# Minibinder mutations against a Dictyobacter CobW/HypB/UreG domain

An arginine stood out on one helix of the target, the CobW/HypB/UreG nucleotide-binding domain-containing protein from Dictyobacter, offering both a charge to pair with and a long side chain to lean against. Every effect on binding described here came from computation rather than experiment, as did every structure.

Target sequence: MSKVSIVQNILAVNERISNDIHQLLAERQVCTINLMSSAGAGKTTLLEQTIKRLKGRLEIGVIEGDVETSADAERIEAAGAQAVQIITQGTCHLEAHMVQIALNELDLEPLDILFIENVGNLVCPAGWNLGEDLKIVVVSTNRR

Starting 64-residue minibinder: QDLYIYIKLRNRDDPDFPDSLRELLKKLSEKQRKKFIKLLKVLREMEEEGGYVMTPNGEFFIDQ

Computed backbone of the complex, before any changes:
């Protein structure tokens, strides 16, 4: 099997799993958002502030993607949401199978919105659908 | 540092897919849409308070 054929097969498997995730969450009326940014763009802070303002109005779950740490999940739980940490162990993106496993750690019944906070990279994650309804991309500029 | 927030649907590479929030809302179920609208209201409150600015077509950025 050629290297091109292997890559196409991996993405096809990912797309199938992402469709299963999408159907599961859509059937439960969960609005699912893939939150993307470059490293250090303030994605977690934006999410934390958003969760605090939605407390008591919407039930929020978050799947956190990070290369090495769980610090983001702790901040998110403190803000008032369910959180599950995925540690990618060097991979610069999330894959649908990782999200599918993480969903087993969430109580989906009360959820209104699920955020998937992607790894802080705008290039690697772009080709990997995770079952989300939409993507929110946070971009910082150096205007100051 | 400015923060820009872009909102794209799942199938962003579809050439016929509109980028507007109005068209995005049509693709969600009614219950999902109501939940997303509540999120958007919060994001707009944050924009009004400063620190984040929604770009044309419903995207956001933070302006210094």
């Amino acid at each position: 099997m050629s290297k091109v054929s292997i890559v196409q097969n991996i993405l096809a498997v990912n797309e199938r799993i992402s469709n299963d995730i999408h159907q599961l969450l859509a059937e439960r009326q969960v609005c699912t958002i893939n939150l993307m940014s470059s490293a250090g763009a303030g994605k977690t802070t934006l999410l934390e502030q958003t969760i605090k303002r939605l407390k008591g109005r919407l039930e929020i779950g978050v799947i956190e993607g990070d290369v090495e740490t769980s610090a983001d999940a702790e901040r998110i739980e403190a803000a008032g949401a369910q959180a599950v940490q995925i540690i990618t162990q060097g991979t610069c993106h999330l894959e649908a199978h990782m999200v599918q496993i993480a969903l087993n750690e969430l109580d989906l019944e009360p959820l209104d919105i699920l955020f998937i906070e992607n790894v802080g990279n705008l290039v690697c994650p772009a080709g990997w659908n995770l079952g989300e309804d939409l993507k929110i991309v946070v971009v910082s500029t150096n205007r100051r | 540092q400015d923060l820009y927030i872009y909102i794209k649907l799942r199938n962003r590479d579809d050439p016929d897919f509109p980028d507007s929030l109005r068209e995005l809302l049509k693709k969600l179920s009614e219950k999902q849409r109501k939940k997303f609208i509540k999120l958007l209201k919060v994001l707009r409150e944050m924009e009004e308070e400063g620190g984040y600015v929604m770009t044309p077509n419903g995207e956001f950025f933070i302006d210094q």

That arginine, target Arg53, met binder Val42, Met46 and Glu49. They belonged to the binder's second helix, which also covered a hydrophobic patch including target Cys31, Ile113 and Leu134. The binder's first strand paired with the target strand running from Lys135 to Val139.

Each mutant was made from the incumbent, the best design so far, and its mutations were kept only if it became the new incumbent.

## 1. p.Leu3Glu/p.Met46Phe

Binder Leu3, in the first strand, rested on target Val138, and binder Met46 on target Gln49 and Arg53. When both were replaced, the predicted verdict for binding was severe impairment. No reliable pose emerged, so contacts could not show which mutation was responsible.

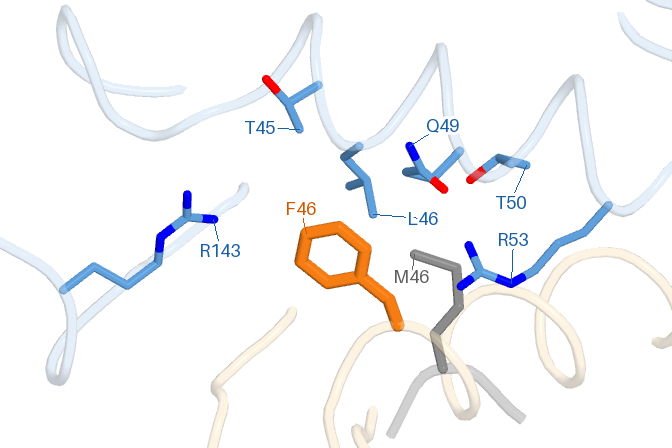
The p.Met46Phe site, with the old side chain gray, the new one orange and target residues, including Gln49 and Arg53, blue. These views use one predicted model apiece and draw its polar contacts as dashes; the discussion ignores those that don't recur across predictions.

## 2. p.Lys8Phe/p.Leu9Gly

Binder Lys8 paired through its backbone with target Lys135, while its strand neighbour Leu9 grazed target Leu134. With these mutations, predicted binding came out stronger, and this mutant became the incumbent. Phe8 kept the pairing and added packing on target Val137, while Gly9 made only glancing contact. The ring probably helped by covering a nonpolar side chain, though neither mutation was tested alone.

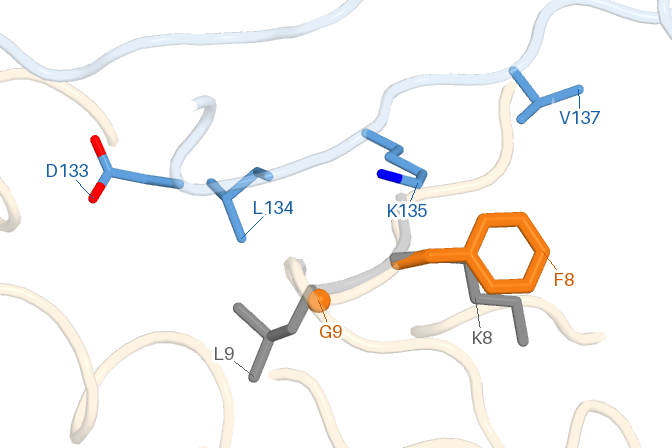
Mutations p.Lys8Phe/p.Leu9Gly beside target Asp133, Leu134, Lys135 and Val137.

## 3. p.Ile5Phe/p.Gln32Thr/p.Lys35Leu

Binder Ile5 touched target Leu46. On the binder's second helix, Gln32 hydrogen-bonded to target Val30 and Asp133, and Lys35 formed a salt bridge with target Asp112. After these mutations, the complex was expected to form far less readily. All three replacements found packing, but those polar links vanished and neighbouring contacts went too. Threonine may have been too short to stand in for glutamine, or Phe5 too bulky.

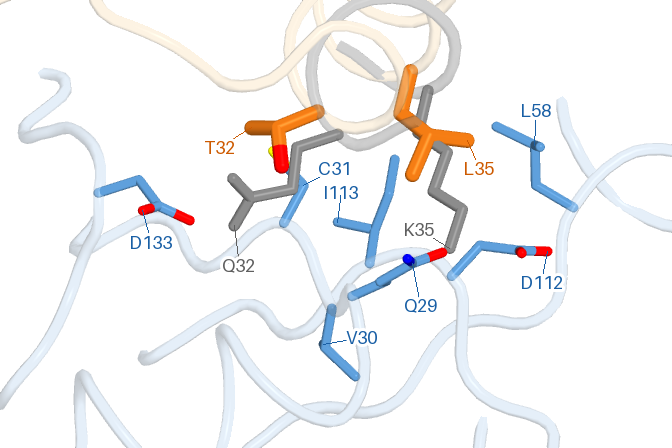
Mutations p.Gln32Thr/p.Lys35Leu near target Cys31, Asp112 and Asp133.

## 4. p.Leu3Glu/p.Tyr4Phe/p.Ser29Gln

Binder Leu3 lay against target Val138 and Ser140, Tyr4 paired with target Val139, and loop residue Ser29 hydrogen-bonded to target Gln29. The computed verdict for binding was impairment. The loop's bond survived, but the pose shifted and much of the strand pairing came apart. A charge beside nonpolar target Val138 was a plausible cause.

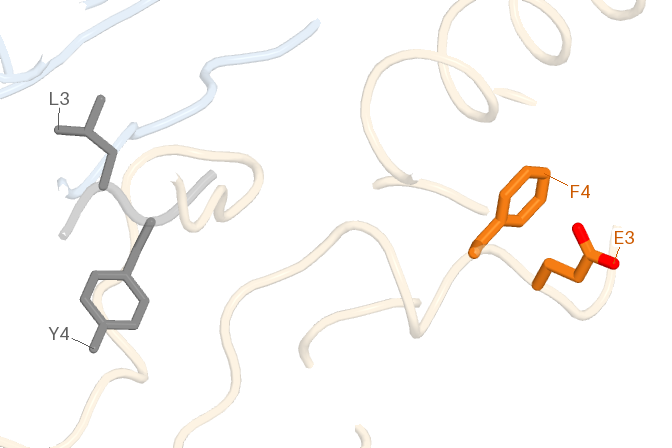
Mutations p.Leu3Glu/p.Tyr4Phe, with the old binder overlaid on the new pose and no target residue near enough to draw.

## 5. p.Gly9Leu/p.Lys38Ile/p.Leu39Gln

Binder Gly9 skimmed target Asp133 and Leu134. In the binder's second helix, Lys38 touched target Leu58, and Leu39 sat on target Ile113 and Phe115. With these mutations, modelled binding came out far weaker than for the incumbent. The binder could not be placed confidently, perhaps because Gln39 brought a polar amide to a hydrophobic patch.

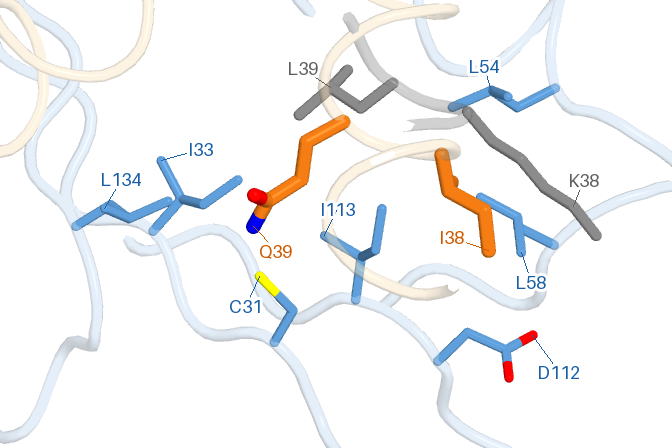
Mutations p.Lys38Ile/p.Leu39Gln overlaid on the incumbent's pose, near target Leu58 and Ile113.

## 6. p.Tyr4Phe/p.Asp63Tyr

Binder Tyr4 paired with target Val139 and touched target Thr141, whereas Asp63, in the binder's tail, had no lasting contact. Once both were mutated, the complex was predicted to form about as readily. Contacts at both positions were unchanged, suggesting that the Tyr4 hydroxyl was dispensable and that Phe4 had not caused the loss in mutant 4.

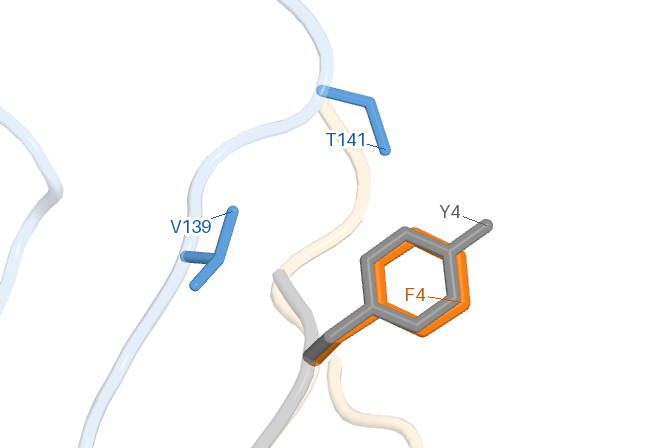
Mutation p.Tyr4Phe beside target Val139 and Thr141.

## 7. p.Arg12Trp/p.Met46Phe/p.Asp63Ser

Binder Met46 leaned on target Gln49 and Arg53, while binder loop residues Arg12 and Asp63 had no steady partner. With all three replaced, the predicted verdict was impaired binding. Trp12 and Ser63 stayed unengaged. Phe46 added target Leu46 and Thr50, but binder Leu3 and Tyr4 lost packing, so the rigid ring may have unsettled the strand.

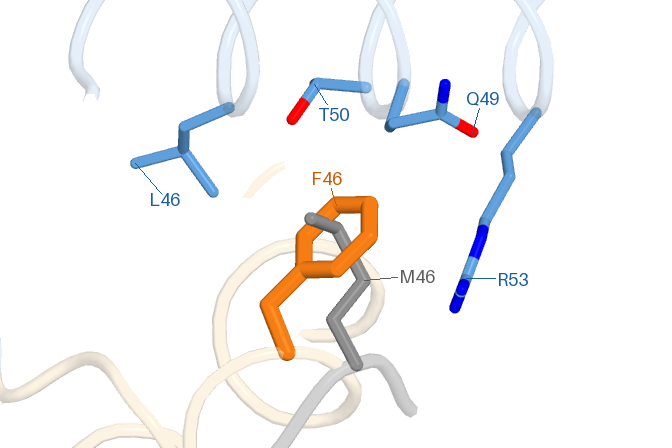
Mutation p.Met46Phe among target Leu46, Gln49, Thr50 and Arg53.

## 8. p.Leu3Ile/p.Phe8Tyr/p.Lys35Thr

Binder Leu3 touched target Val138 and Ser140, Phe8 covered target Val137, and Lys35 paired its charge with target Asp112. With these mutations, computed binding came out about equal to the incumbent's. Ile3 made only light contact, Tyr8 added packing on target Lys135, and Thr35 nestled against target Cys31, Leu58, Asp112 and Ile113. That packing may have offset the lost salt bridge.

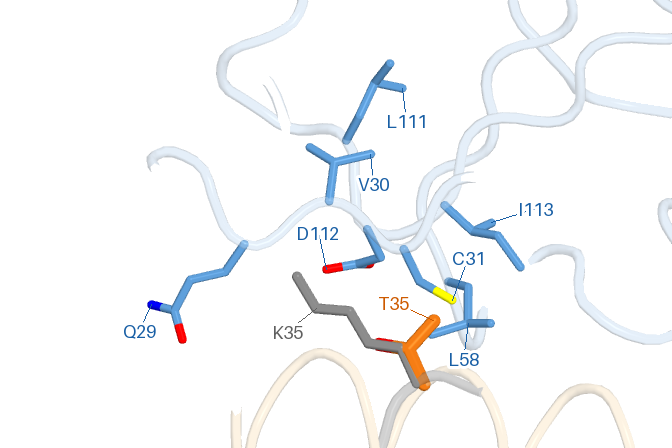
Mutation p.Lys35Thr near target Cys31, Leu58, Asp112 and Ile113.

## 9. p.Asp2Glu/p.Tyr4Leu/p.Lys38Leu

Binder Asp2 and Tyr4 made backbone hydrogen bonds with target Thr141 and Val139, respectively, and Lys38 touched target Leu58. After these mutations, the complex was expected to form about as readily. Both bonds persisted, presumably because they needed no particular side chain. Leu38 also reached target Leu54 and Arg57, without evident net benefit.

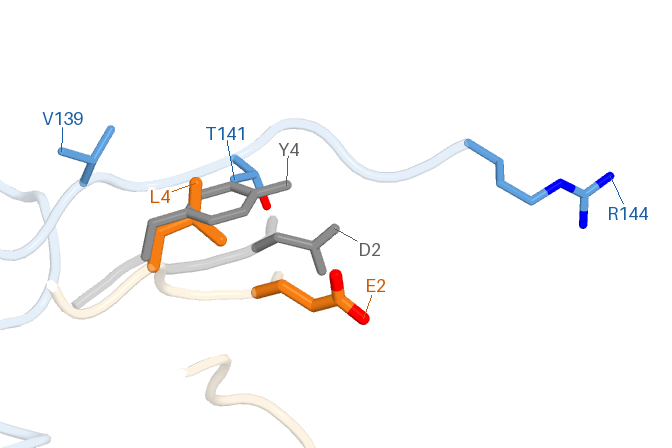
Mutations p.Asp2Glu/p.Tyr4Leu beside target Val139, Thr141 and Arg144.

## 10. p.Leu3Ser/p.Phe36Ile/p.Val42Gln

Binder Leu3 contacted target Val138 and Ser140. On the binder's second helix, Phe36 covered target Cys31 and Leu134, and Val42 fitted among target Thr50, Arg53 and Leu54. The modelled verdict for binding was impairment. Ser3 and Gln42 gave up packing while gaining hydrogen bonds to target Ala41 and Arg57, respectively, and Ile36 stayed on its patch. The new bonds may not have repaid the lost nonpolar contact.

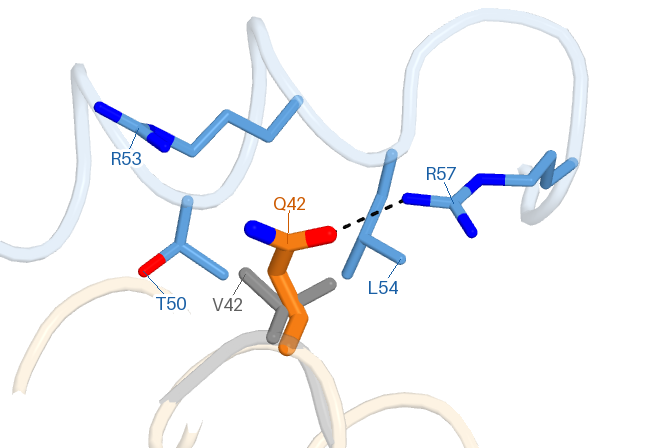
Mutation p.Val42Gln among target Thr50, Arg53, Leu54 and Arg57.

## 11. p.Tyr6Phe/p.Ile7Met

Midway along the strand, binder Tyr6 lay over target Val137 and Val139, and Ile7 brushed target Lys135 and Ile136. With both mutated, predicted binding roughly matched the incumbent's. Phe6 kept its backbone bond to target Val137 but lost the packing there, while Met7 settled on target Ile136. These small changes may have cancelled out.

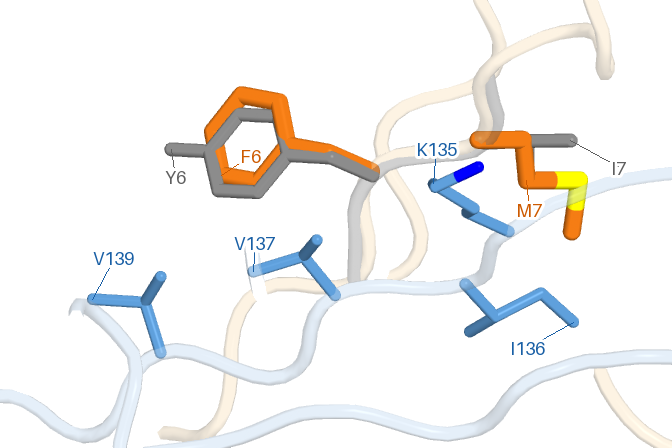
Mutations p.Tyr6Phe/p.Ile7Met along target Ile136, Val137 and Val139.

## 12. p.Ser29Tyr/p.Met46Leu

Binder Ser29 hydrogen-bonded to target Gln29, and Met46 rested on target Gln49 and Arg53. After these mutations, the complex was predicted to form about as readily. Tyr29 traded the bond for contact with target Ala26. Leucine kept methionine's partners, probably because the two are similar in size and both nonpolar.

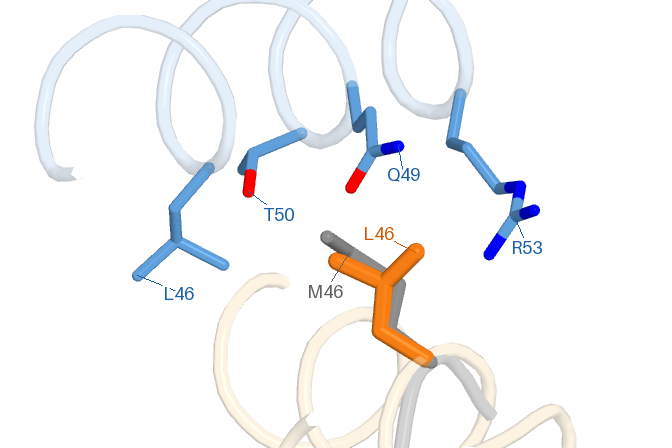
Mutation p.Met46Leu beside target Gln49 and Arg53.

## 13. p.Phe8Tyr/p.Leu43Tyr/p.Asp63Ser

Binder Phe8 covered target Val137, helix residue Leu43 just reached target Leu46 and Thr50, and binder Asp63 had no steady contact. The computed verdict for binding was essentially no change. Tyr8 and Ser63 behaved like their predecessors. Tyr43 pressed against target Leu46, Thr50 and Ile136, but binder Val42 lost target Thr50, so packing may simply have been redistributed.

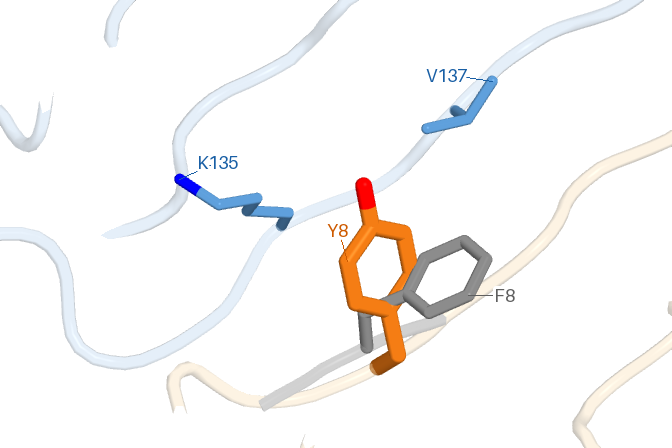
Mutation p.Phe8Tyr beside target Lys135 and Val137.

## 14. p.Phe36Arg/p.Asp63Pro

Binder Phe36 sat on target Cys31 and Leu134, while binder Asp63 made no lasting contact. With these mutations, predicted binding came out far weaker than for the incumbent. No dependable pose was found. A charge on the hydrophobic patch seemed the likelier cause, since the tail had tolerated other substitutions.

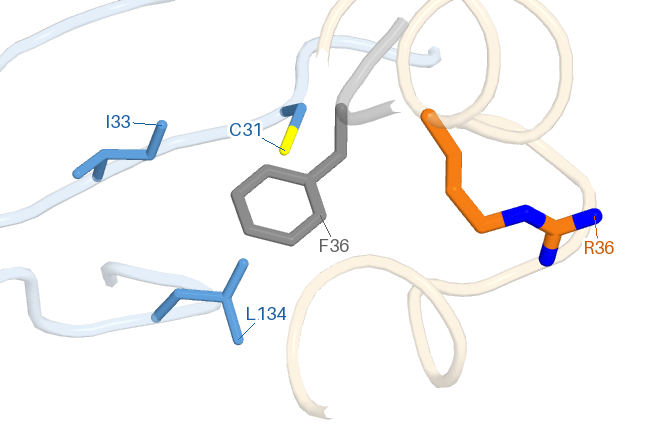
Mutation p.Phe36Arg overlaid on the incumbent's pose, near target Cys31, Ile33 and Leu134.

## 15. p.Asp2Ser/p.Ile7Trp/p.Val42Tyr

Binder Asp2 paired with target Thr141, Ile7 grazed target Lys135 and Ile136, and Val42 faced the target helix around Arg53. After these mutations, the complex was expected to form far less readily. Its geometry was uncertain, but large aromatic rings may have overfilled spaces suited to smaller side chains.

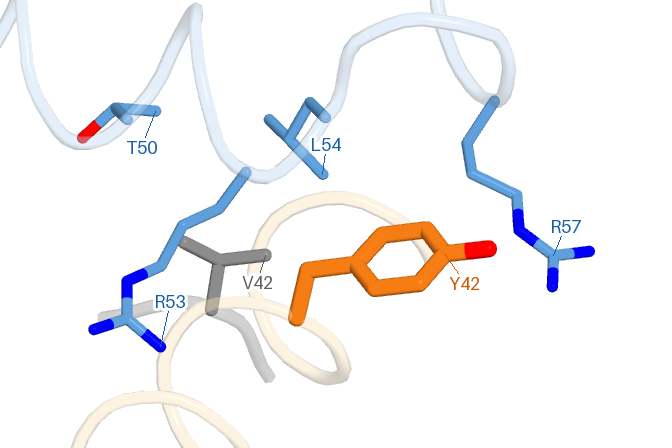
Mutation p.Val42Tyr near target Thr50, Arg53, Leu54 and Arg57.

## 16. p.Leu3Thr/p.Arg12Trp/p.Phe17Glu

Binder Leu3 touched target Val138 and Ser140, while binder loop residues Arg12 and Phe17 had no steady partner. The predicted verdict for binding was improvement, and this mutant became the incumbent.

Trp12 lodged against target Met36, Ala126, Lys135 and Val137 and hydrogen-bonded to the Ala126 backbone, while binder Asn11 gained a bond to target Asn129. Thr3 touched only lightly, and Glu17 stayed unengaged. The indole probably helped by combining a broad surface with a hydrogen-bond donor. However, Trp12 had found no partner in mutant 7, so its contribution seemed to depend on the accompanying mutations.

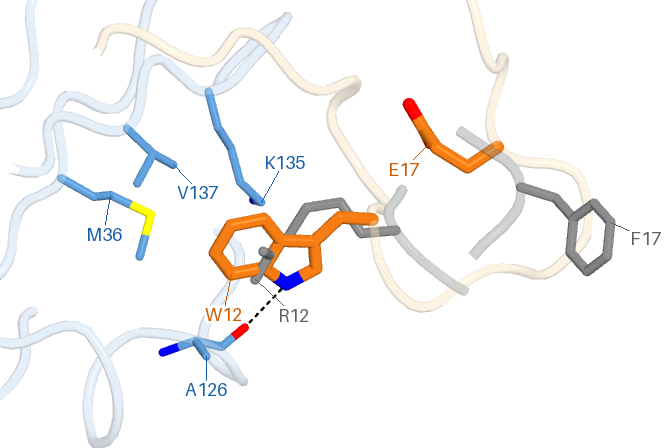
Mutations p.Arg12Trp/p.Phe17Glu, shown with target Met36, Ala126, Lys135 and Val137.

## 17. p.Asp2Ile/p.Lys35Thr/p.Leu43Tyr

Binder Asp2 bonded to target Thr141, Lys35 bridged to target Asp112, and Leu43 skimmed target Leu46, Thr50 and Ile136. With these mutations, modelled binding came out about equal to the incumbent's. Ile2 retained the backbone bonds, and Thr35 and Tyr43 packed more broadly. Binder Lys31 took over the salt bridge, which may have compensated for removing Lys35.

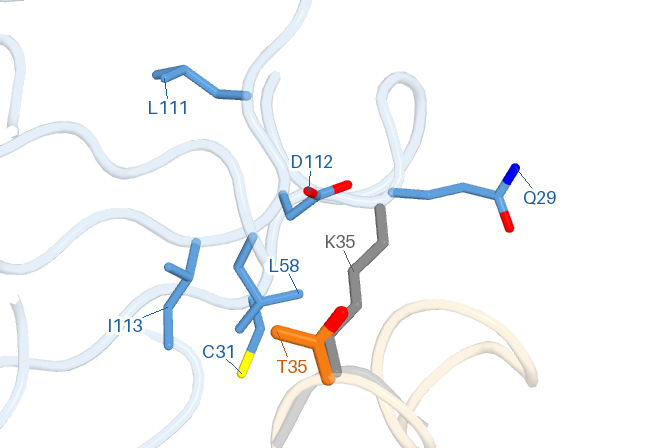
Mutation p.Lys35Thr beside target Cys31, Leu58 and Asp112.

## 18. p.Asp13Glu/p.Lys35Thr

Binder loop residue Asp13 had no steady contact, and Lys35 engaged target Gln29 and Asp112. After both mutations, the complex was predicted to form about as readily. Glu13 brushed target Ala126 and Gly127, and binder Trp12 lost its hydrogen bond. Thr35 packed as before and binder Lys31 again supplied the salt bridge, apparently balancing the losses.

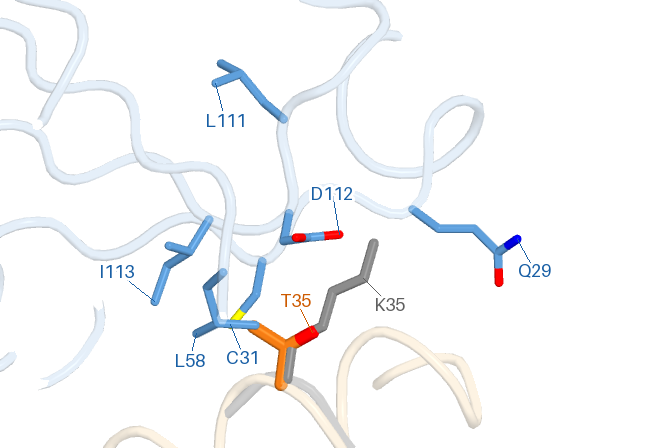
Mutation p.Lys35Thr near target Gln29, Asp112 and Ile113.

## 19. p.Phe36Leu/p.Val42Trp

Binder Phe36 covered target Cys31, Ile33 and Leu134, and Val42 sat among target Thr50, Arg53 and Leu54. The computed verdict for binding was severe impairment. Leu36 lost target Ile33, while Trp42 added target Gln49 and a hydrogen bond to target Thr50. Elsewhere, binder Ile5 lost packing and binder Asn11 and Trp12 lost hydrogen bonds, suggesting that the bulky ring had nudged the binder out of place.

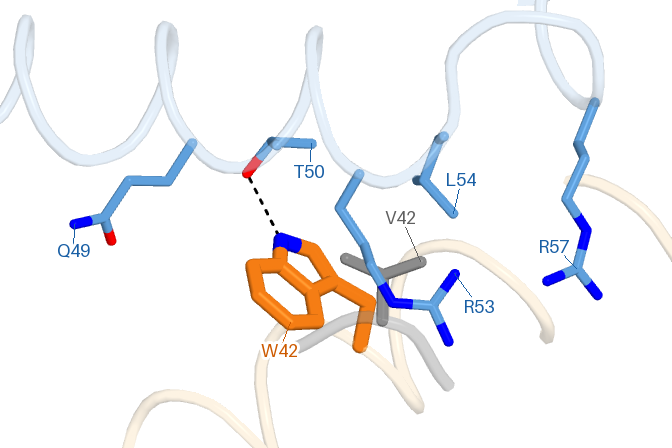
Mutation p.Val42Trp among target Gln49, Thr50, Arg53 and Leu54.

## The final design

Mutant 16 was the best overall, with predicted binding far stronger than the starting design's and a confidently modelled interface. It carried p.Leu3Thr/p.Lys8Phe/p.Leu9Gly/p.Arg12Trp/p.Phe17Glu.

Final sequence: QDTYIYIFGRNWDDPDEPDSLRELLKKLSEKQRKKFIKLLKVLREMEEEGGYVMTPNGEFFIDQ

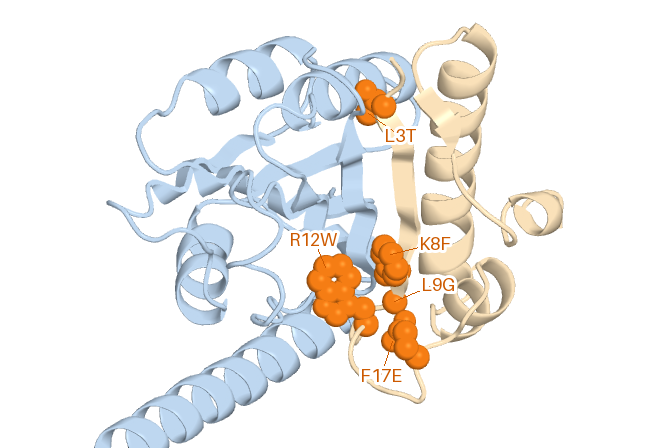
The whole final complex, with the target pale blue, the binder pale orange and side chains that differ from the start as orange spheres.

## What this target wanted

The predictions favored backbone pairing through binder positions 2, 4, 6 and 8, where side chains had some freedom. Gains came with an aromatic ring at 8 over target Val137 and a tryptophan at 12 near target Met36 and Ala126, each alongside other mutations.

On the binder's second helix, they favored hydrophobic residues at 36 and 39, compact valine at 42, methionine or leucine at 46, and hydrogen-bonding glutamine at 32. Positions 35, 38 and 43 accepted substitutions, but extra packing there brought no predicted gain.

The binder features to avoid, all inferred from combined mutations, were glutamate at 3, charged or polar residues at 36 and 39, glutamine or large rings at 42, and phenylalanine at 46.